Q: The target is a DUF370 domain-containing protein from a Clostridiaceae bacterium, possibly just one domain of it: MAMYVNIGADIVMSAKNIIGVFDLDLLSAESVQPTNLKLLKMYEDSGFLHIIGDKIPRMAVLTLTGVWLSPLSPETLRQRLEKS

The starting binder is a nanobody, numbered sequentially along its chain: QVQLQESGGGLVQPGGSLRLSCAASGRNSFSLFAGWFRQAPGKGREFVASIISNNGRTDYTDSVKGRFTISRDNAKNTMYLQMNNLKPEDTATYYCARTLLTLNPRDEDEYDHWGQGTQVTVSS

Here is the predicted structure of the unmutated complex.
Amino acid sequence: MAMYVNIGADIVMSAKNIIGVFDLDLLSAESVQPTNLKLLKMYEDSGFLHIIGDKIPRMAVLTLTGVWLSPLSPETLRQRLEKS
Amino acid sequence: QVQLQESGGGLVQPGGSLRLSCAASGRNSFSLFAGWFRQAPGKGREFVASIISNNGRTDYTDSVKGRFTISRDNAKNTMYLQMNNLKPEDTATYYCARTLLTLNPRDEDEYDHWGQGTQVTVSS
């Protein structure tokens, strides 16, 4: 049976849809752009970037349906996934 | 709709200091990238400083490094520019700006929300 997890603001999805998670606190404004920022921008430009809630996002959750920016930390998501 | 309001501009002598504020209001007003730009009369708007909201990493144009400090109070949804050791060439209208994501925070065309500007005049 597939495990379900809340990724913030009542957005619940099957854990098997989660491809990856990365920490937005590691973004850089320097001239050499990190690969994760380019990925996020590509999803935004294509219309598949989703913002969860009103608070500053702490993580980006890469899923089969796009990328979700969540105010939850990567550690919080990891803990929720472990309680399954 | 997001609204940005600058404040703190004024007239100051060379060597003086000013602190600019940029308060954001409206729902969904958080963005990951924010910055200050300035425009002197008859010139184009130029990059001054930027900050990434979630980690506080900053960038500055060379002419202001060591003199200007950008910061952010995420609880107040307010960005600041502390300007020390001001020079006549710093005279300009200063604008704050925000966007969700950009690969080039120095490029004014990347920002989708702008304030109306506050005047800073450094008289010799």

Where do they meet?

A: The site spans the target's helical residues L24 to L26 and L37 to E44, its loops L27 to A29 and G53 to P57, and strand residues such as I51. All structures and binding effects here are predicted by computation, not measured. Each trial changes the parent, the best design so far, which only an improvement replaces.

Q: The first trial makes L100→R and T102→N in CDR3. L100 rests on target I51, and T102 grazes target L37. What happens?

A: This is expected to be a much weaker binder, with no reliable pose. A charge beside greasy I51 may be costly, though the changes can't be separated.

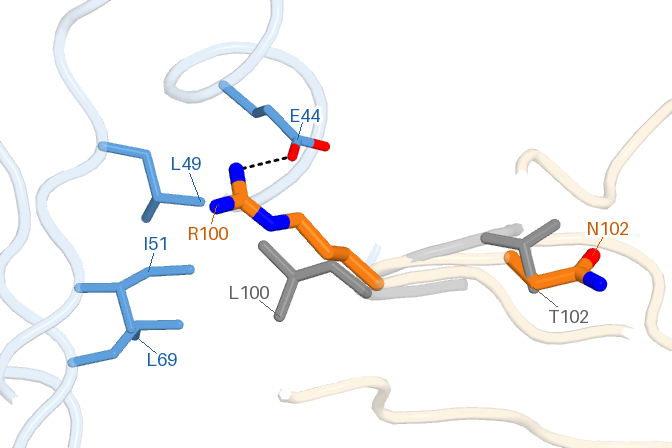
L100→R and T102→N near target E44, L49, I51 and L69, with old side chains gray, new ones orange and target residues blue. In every panel, a dashed line is a polar contact in that particular model; the text goes by what most predictions agree on, which may be fewer bonds.

Q: Next come N54→L in CDR2 and L103→E in CDR3. N54 touches target L24 and hydrogen-bonds to its backbone; L103 lies against target L37 and K38.

A: Weaker binding is predicted, and the pose is uncertain. Glutamate might suit K38, but is probably a poor neighbour for L37. Either change could be responsible.

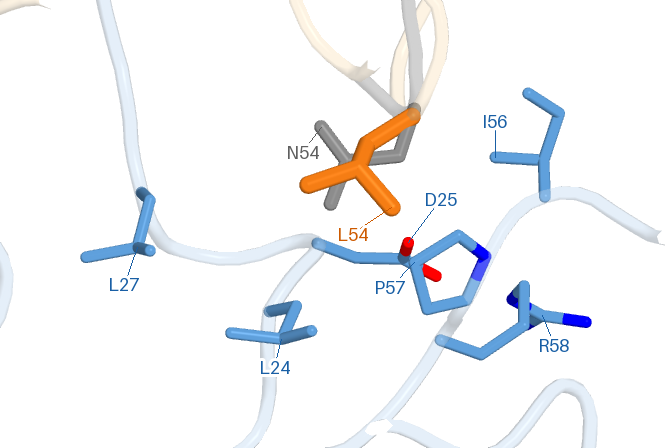
N54→L near target L24, D25 and I56.

Q: What about R27→N in CDR1, where the arginine only brushes target D54?

A: The variant is expected to bind more weakly and has no dependable pose. So faint a contact doesn't explain that.

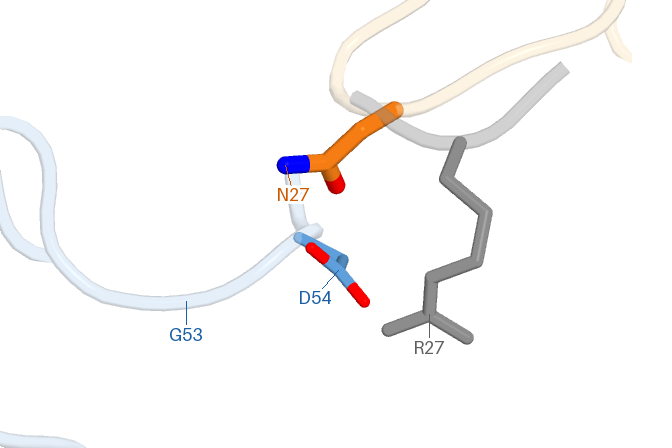
R27→N, overlaid on the parent's pose, near target G53 and D54.

Q: And I52→N with N54→I in CDR2? I52 sits against target L27 and S28, and N54 bonds to the target's L24 backbone.

A: A much weaker binder is expected, with no trustworthy placement. Putting a polar amide against L27 is one plausible cause.

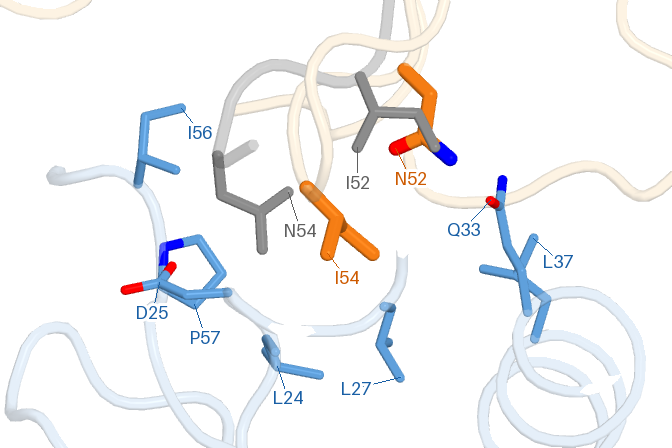
I52→N and N54→I near target L24, D25, L27 and I56.

Q: Suppose I52→V shortens that contact with target L27 and S28, while S53→H replaces a serine that skims target I56?

A: Predicted binding is about the same, so the parent stays. Neither new residue keeps a lasting hold on the target, which suggests the I52 contact is dispensable in this setting.

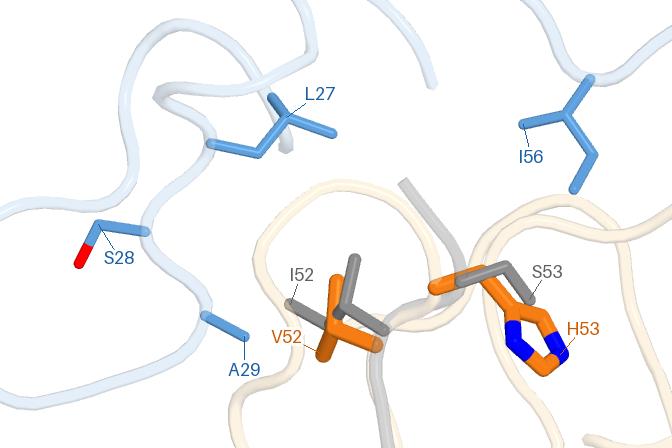
I52→V and S53→H near target L27, S28, A29 and I56.

Q: R57 in CDR2 only just reaches target S28. What does R57→G do?

A: It is expected to weaken binding, and the pose becomes unclear. That slight contact hardly accounts for it; glycine may loosen the loop.

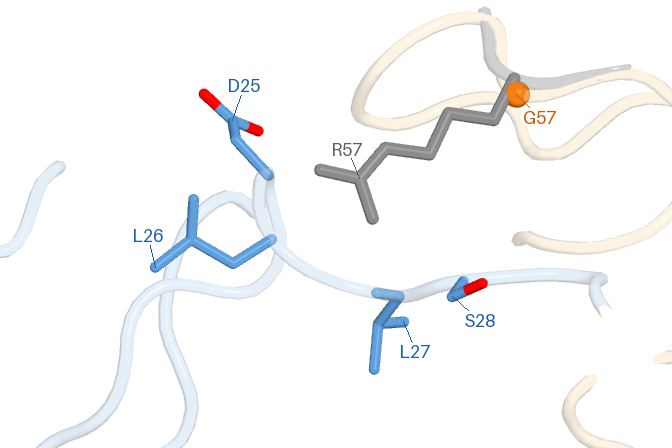
R57→G, overlaid on the parent's pose, near target D25 to S28.

Q: Now F30→V in CDR1 and L101→I in CDR3. F30 covers target D54, K55 and I56; L101 meets target L40, K41 and E44.

A: This is expected to be a stronger binder, and it becomes the parent. V30 touches target I51, D54 and P57, while I101 keeps L40 and K41 but leaves E44. Both seem to shift toward less charged surface, though neither can take the credit alone.

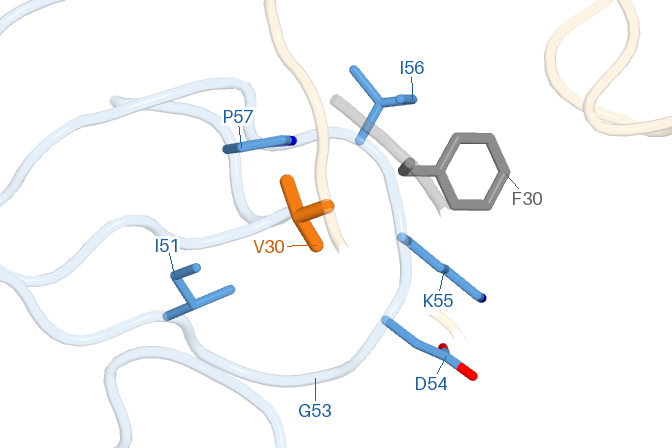
F30→V near target I51, D54, I56 and P57.

Q: What if N54→I comes alone, replacing the asparagine that bonds to the target's L24 backbone?

A: No real difference in binding is predicted, and the parent stands. I54 contacts target L24, D25, I56 and R58, so wider packing may just offset the lost hydrogen bond.

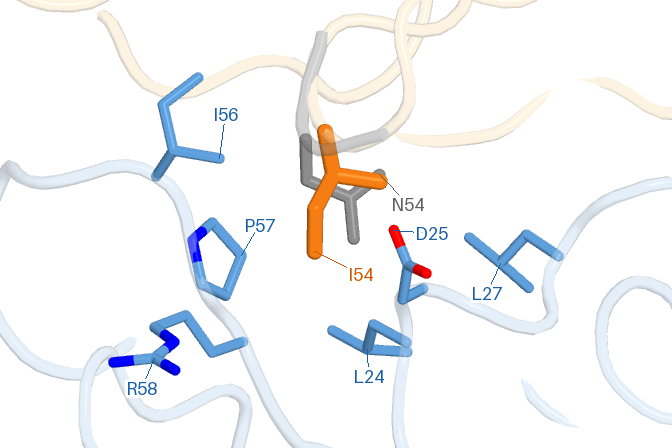
N54→I near target L24, D25, I56 and R58.

Q: And N54→V, at that same contact with target L24?

A: Here a stronger binder is expected, and V54 is carried forward. It nestles against target L24 and I56, while binder I101 gains contact with target L37 and a backbone hydrogen bond to K41. Valine probably fits this hydrophobic spot without reaching charged D25 and R58, as isoleucine does.

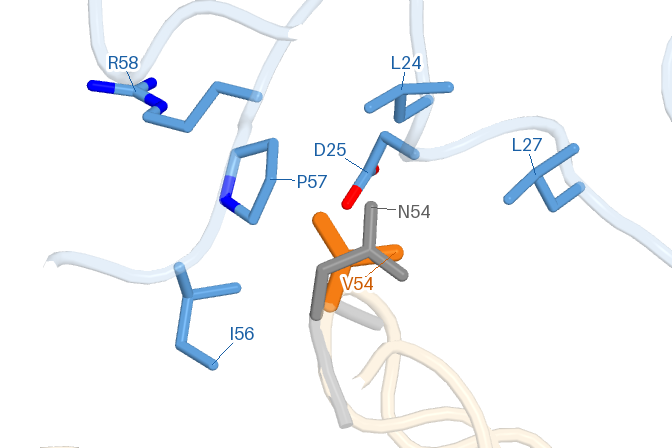
N54→V near target L24, D25, I56 and R58.

Q: F33 in CDR1 leans on target L37. How does F33→L fare?

A: Binding is predicted to be much weaker. L33 has no stable contact with the target, and binder I101 loses L37 too. The ring seems to supply reach and support that leucine can't.

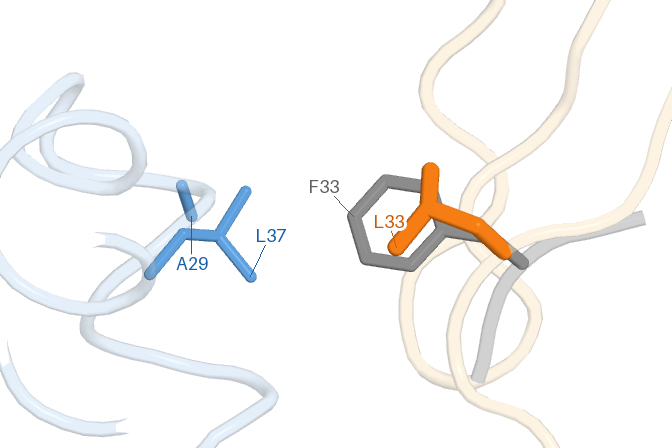
F33→L near target A29 and L37.

Q: Next are S53→T and V54→D. S53 skims target I56, and V54 sits against target L24 and I56.

A: The pair is expected to give a weaker binder. T53 only grazes target S28 and I56, D54 loses target L24, and binder N55 loses its bonds to the target's D25 and L27 backbone. A carboxylate near leucine and acidic D25 is the likelier cause.

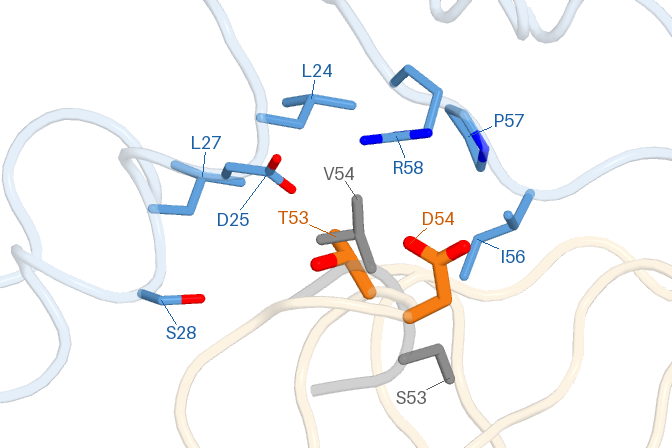
S53→T and V54→D near target L24, D25, S28 and I56.

Q: What of L32→D in CDR1 with L100→N? L32 touches target P57, and L100 now touches target I51 and L69.

A: Much weaker binding is expected, in a different pose. D32 has no consistent partner, and N100 lies against target K41. Making both hydrophobic contacts polar probably removes the anchors of the earlier orientation.

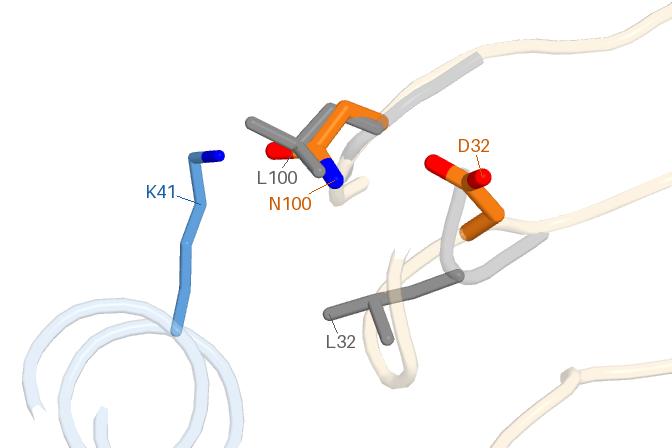
L32→D and L100→N with target K41, the old binder overlaid on the new pose.

Q: Then N55→M and L103→V. N55 in CDR2 touches target D25 and bonds to the backbone of D25 and L27; L103 meets target L37 and K38.

A: The prediction is a much weaker binder. V103 keeps both partners, but M55 merely touches D25. New contacts form elsewhere, including a bond from binder S53 to target D25, yet binder V54, R57 and I101 lose target L24, L27 and L37 respectively. Methionine's inability to replace the amide's bonds may matter most.

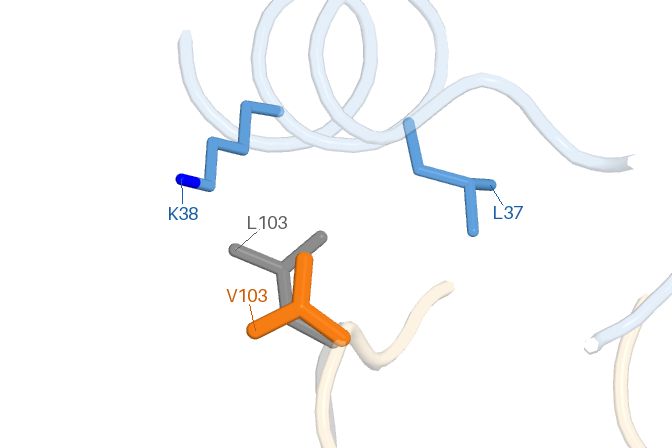
L103→V near target L37 and K38.

Q: How about V54→N with L103→G? The valine touches target L24 and I56, the leucine target L37 and K38.

A: This variant is expected to bind much more weakly. N54 bonds to target D25 and keeps I56 but loses L24. G103 drops out of contact, and binder I101 loses its backbone bond to target K41. Losing hydrophobic packing in both loops probably outweighs the new bond.

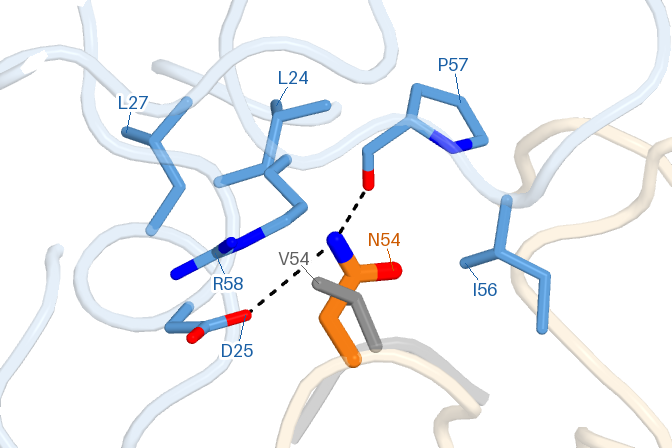
V54→N near target L24, D25 and I56.

Q: Now S53→L and D59→Q in CDR2. S53 skims target I56, and D59 makes no regular contact.

A: A stronger binder is expected, and both changes enter the parent. L53 settles against target I56, and Q59 brushes A29. Binder I52 gains contact with target S28, and N55 a bond to the target's L24 backbone. Covering I56 may help, but so may removing the charge at 59.

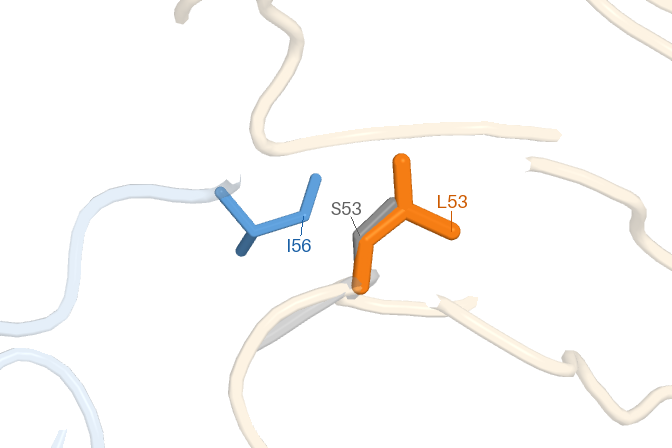
S53→L beside target I56.

Q: What about L100→F and I101→K? L100 rests on target I51 and L69, and I101 on target L37, L40 and K41.

A: Predicted binding is far weaker, and no convincing pose emerges. Lysine would bring positive charge to leucines and another lysine, and the ring may be too bulky.

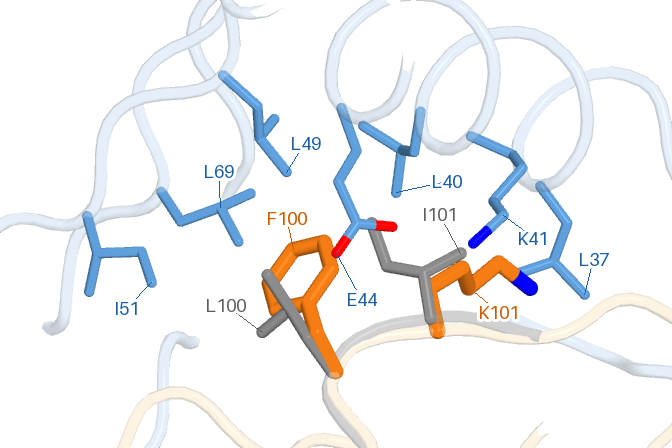
L100→F and I101→K, overlaid on the parent's pose, near target L37, L40, K41, I51 and L69.

Q: And I52→R with R57→L? I52 touches target L27 and S28, while R57 now bonds to the backbone of target L26 and L27.

A: Together they are expected to make a much weaker binder. R52 bonds to the target's S28 backbone, but L57 loses touch. Despite some new packing elsewhere, binder L53, N55 and L100 lose target I56, L24 and L69 respectively. Leucine can't donate arginine's hydrogen bonds, and R52 may crowd the loop.

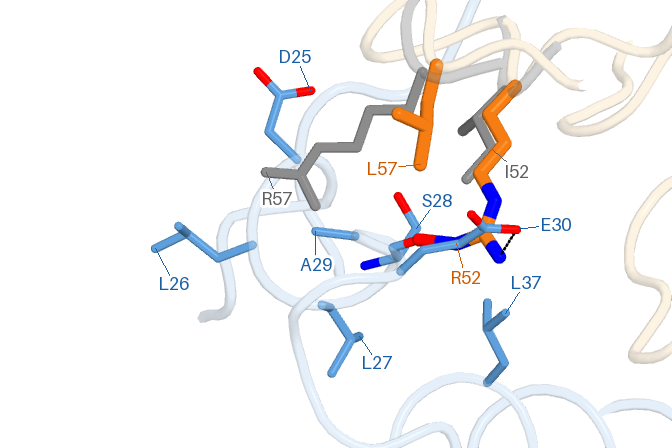
I52→R and R57→L near target L26, L27, S28 and A29.

Q: N55 now bonds to the backbone of target L24, D25 and L27. What follows from N55→Y?

A: Binding is expected to be much weaker. Y55 lies against target D25, S28 and A29 without those bonds. Binder I52 loses target L27 and S28, and R57 its bond to L27, though L100 gains target E44. The ring probably pushes CDR2 off the target's backbone.

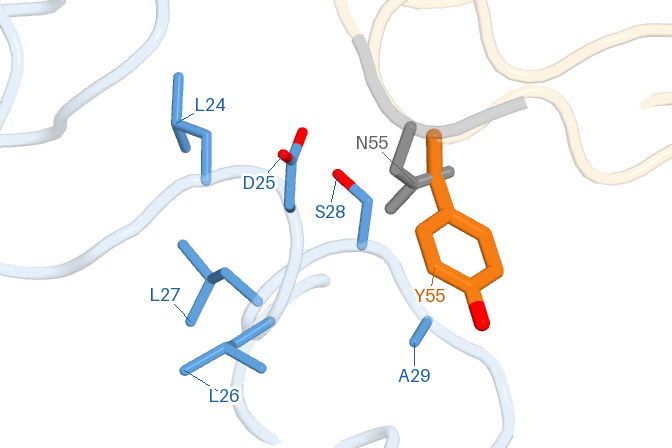
N55→Y near target L24, D25, L27, S28 and A29.

Q: And I52→L with N55→G? I52 meets target L27 and S28, and N55 makes those same backbone bonds.

A: Binding is expected to be essentially unchanged, so the parent remains. L52 keeps both partners, and G55 bonds to target D25 through its own backbone. The backbones of binder V54, G56 and R57 gain bonds to target S28, while L100 loses target L69 and P105 loses A29. Glycine may let the loop approach closely enough to compensate.

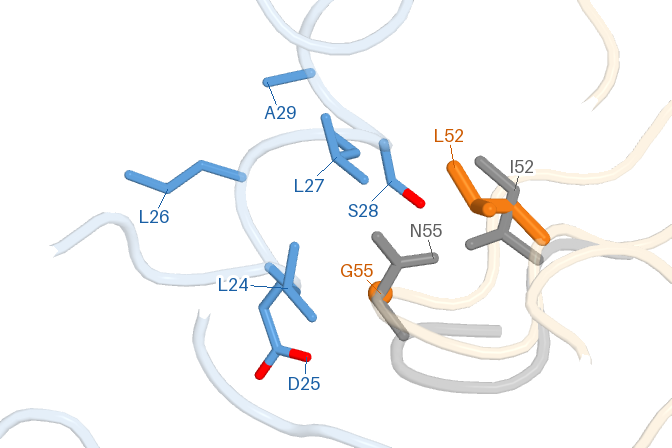
I52→L and N55→G near target D25, L27 and S28.

Q: Which design is best overall?

A: The one carrying F30→V, S53→L, N54→V, D59→Q and L101→I. It has a confidently modelled interface and is expected to be a much stronger binder than the start: QVQLQESGGGLVQPGGSLRLSCAASGRNSVSLFAGWFRQAPGKGREFVASIILVNGRTQYTDSVKGRFTISRDNAKNTMYLQMNNLKPEDTATYYCARTLITLNPRDEDEYDHWGQGTQVTVSS

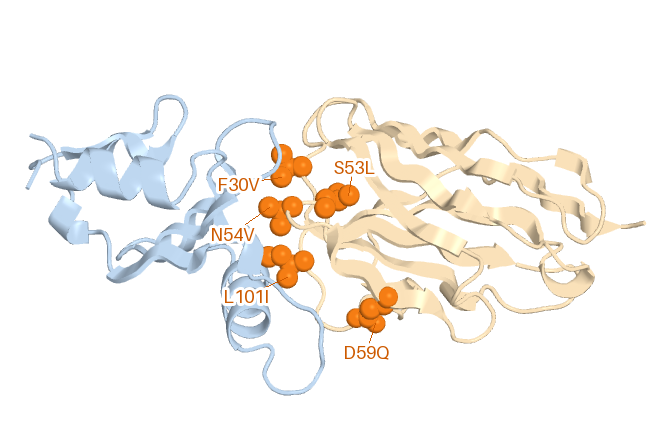
The final complex, target pale blue and binder pale orange, with side chains that differ from the start as orange spheres.

Q: What does this target want from a binder?

A: The predictions favor fitted hydrophobic side chains. Binder F33, I101 and L103 gather around target L37, with the ring at 33 doing better than leucine. V30, L32 and L100 cover target I51, P57 and L69, while L53 and a compact V54 cover I56 and L24.

They also favor hydrogen bonds to the target's backbone from L24 to L27, supplied by binder N55 and R57. Glycine at 55 is tolerated alongside L52, and position 52 accepts valine or leucine in the pairings tried.

They disfavor bulk at 55, removing the arginines at 27 and 57, and polar or charged replacements at the hydrophobic positions, although that last lesson rests mostly on paired changes.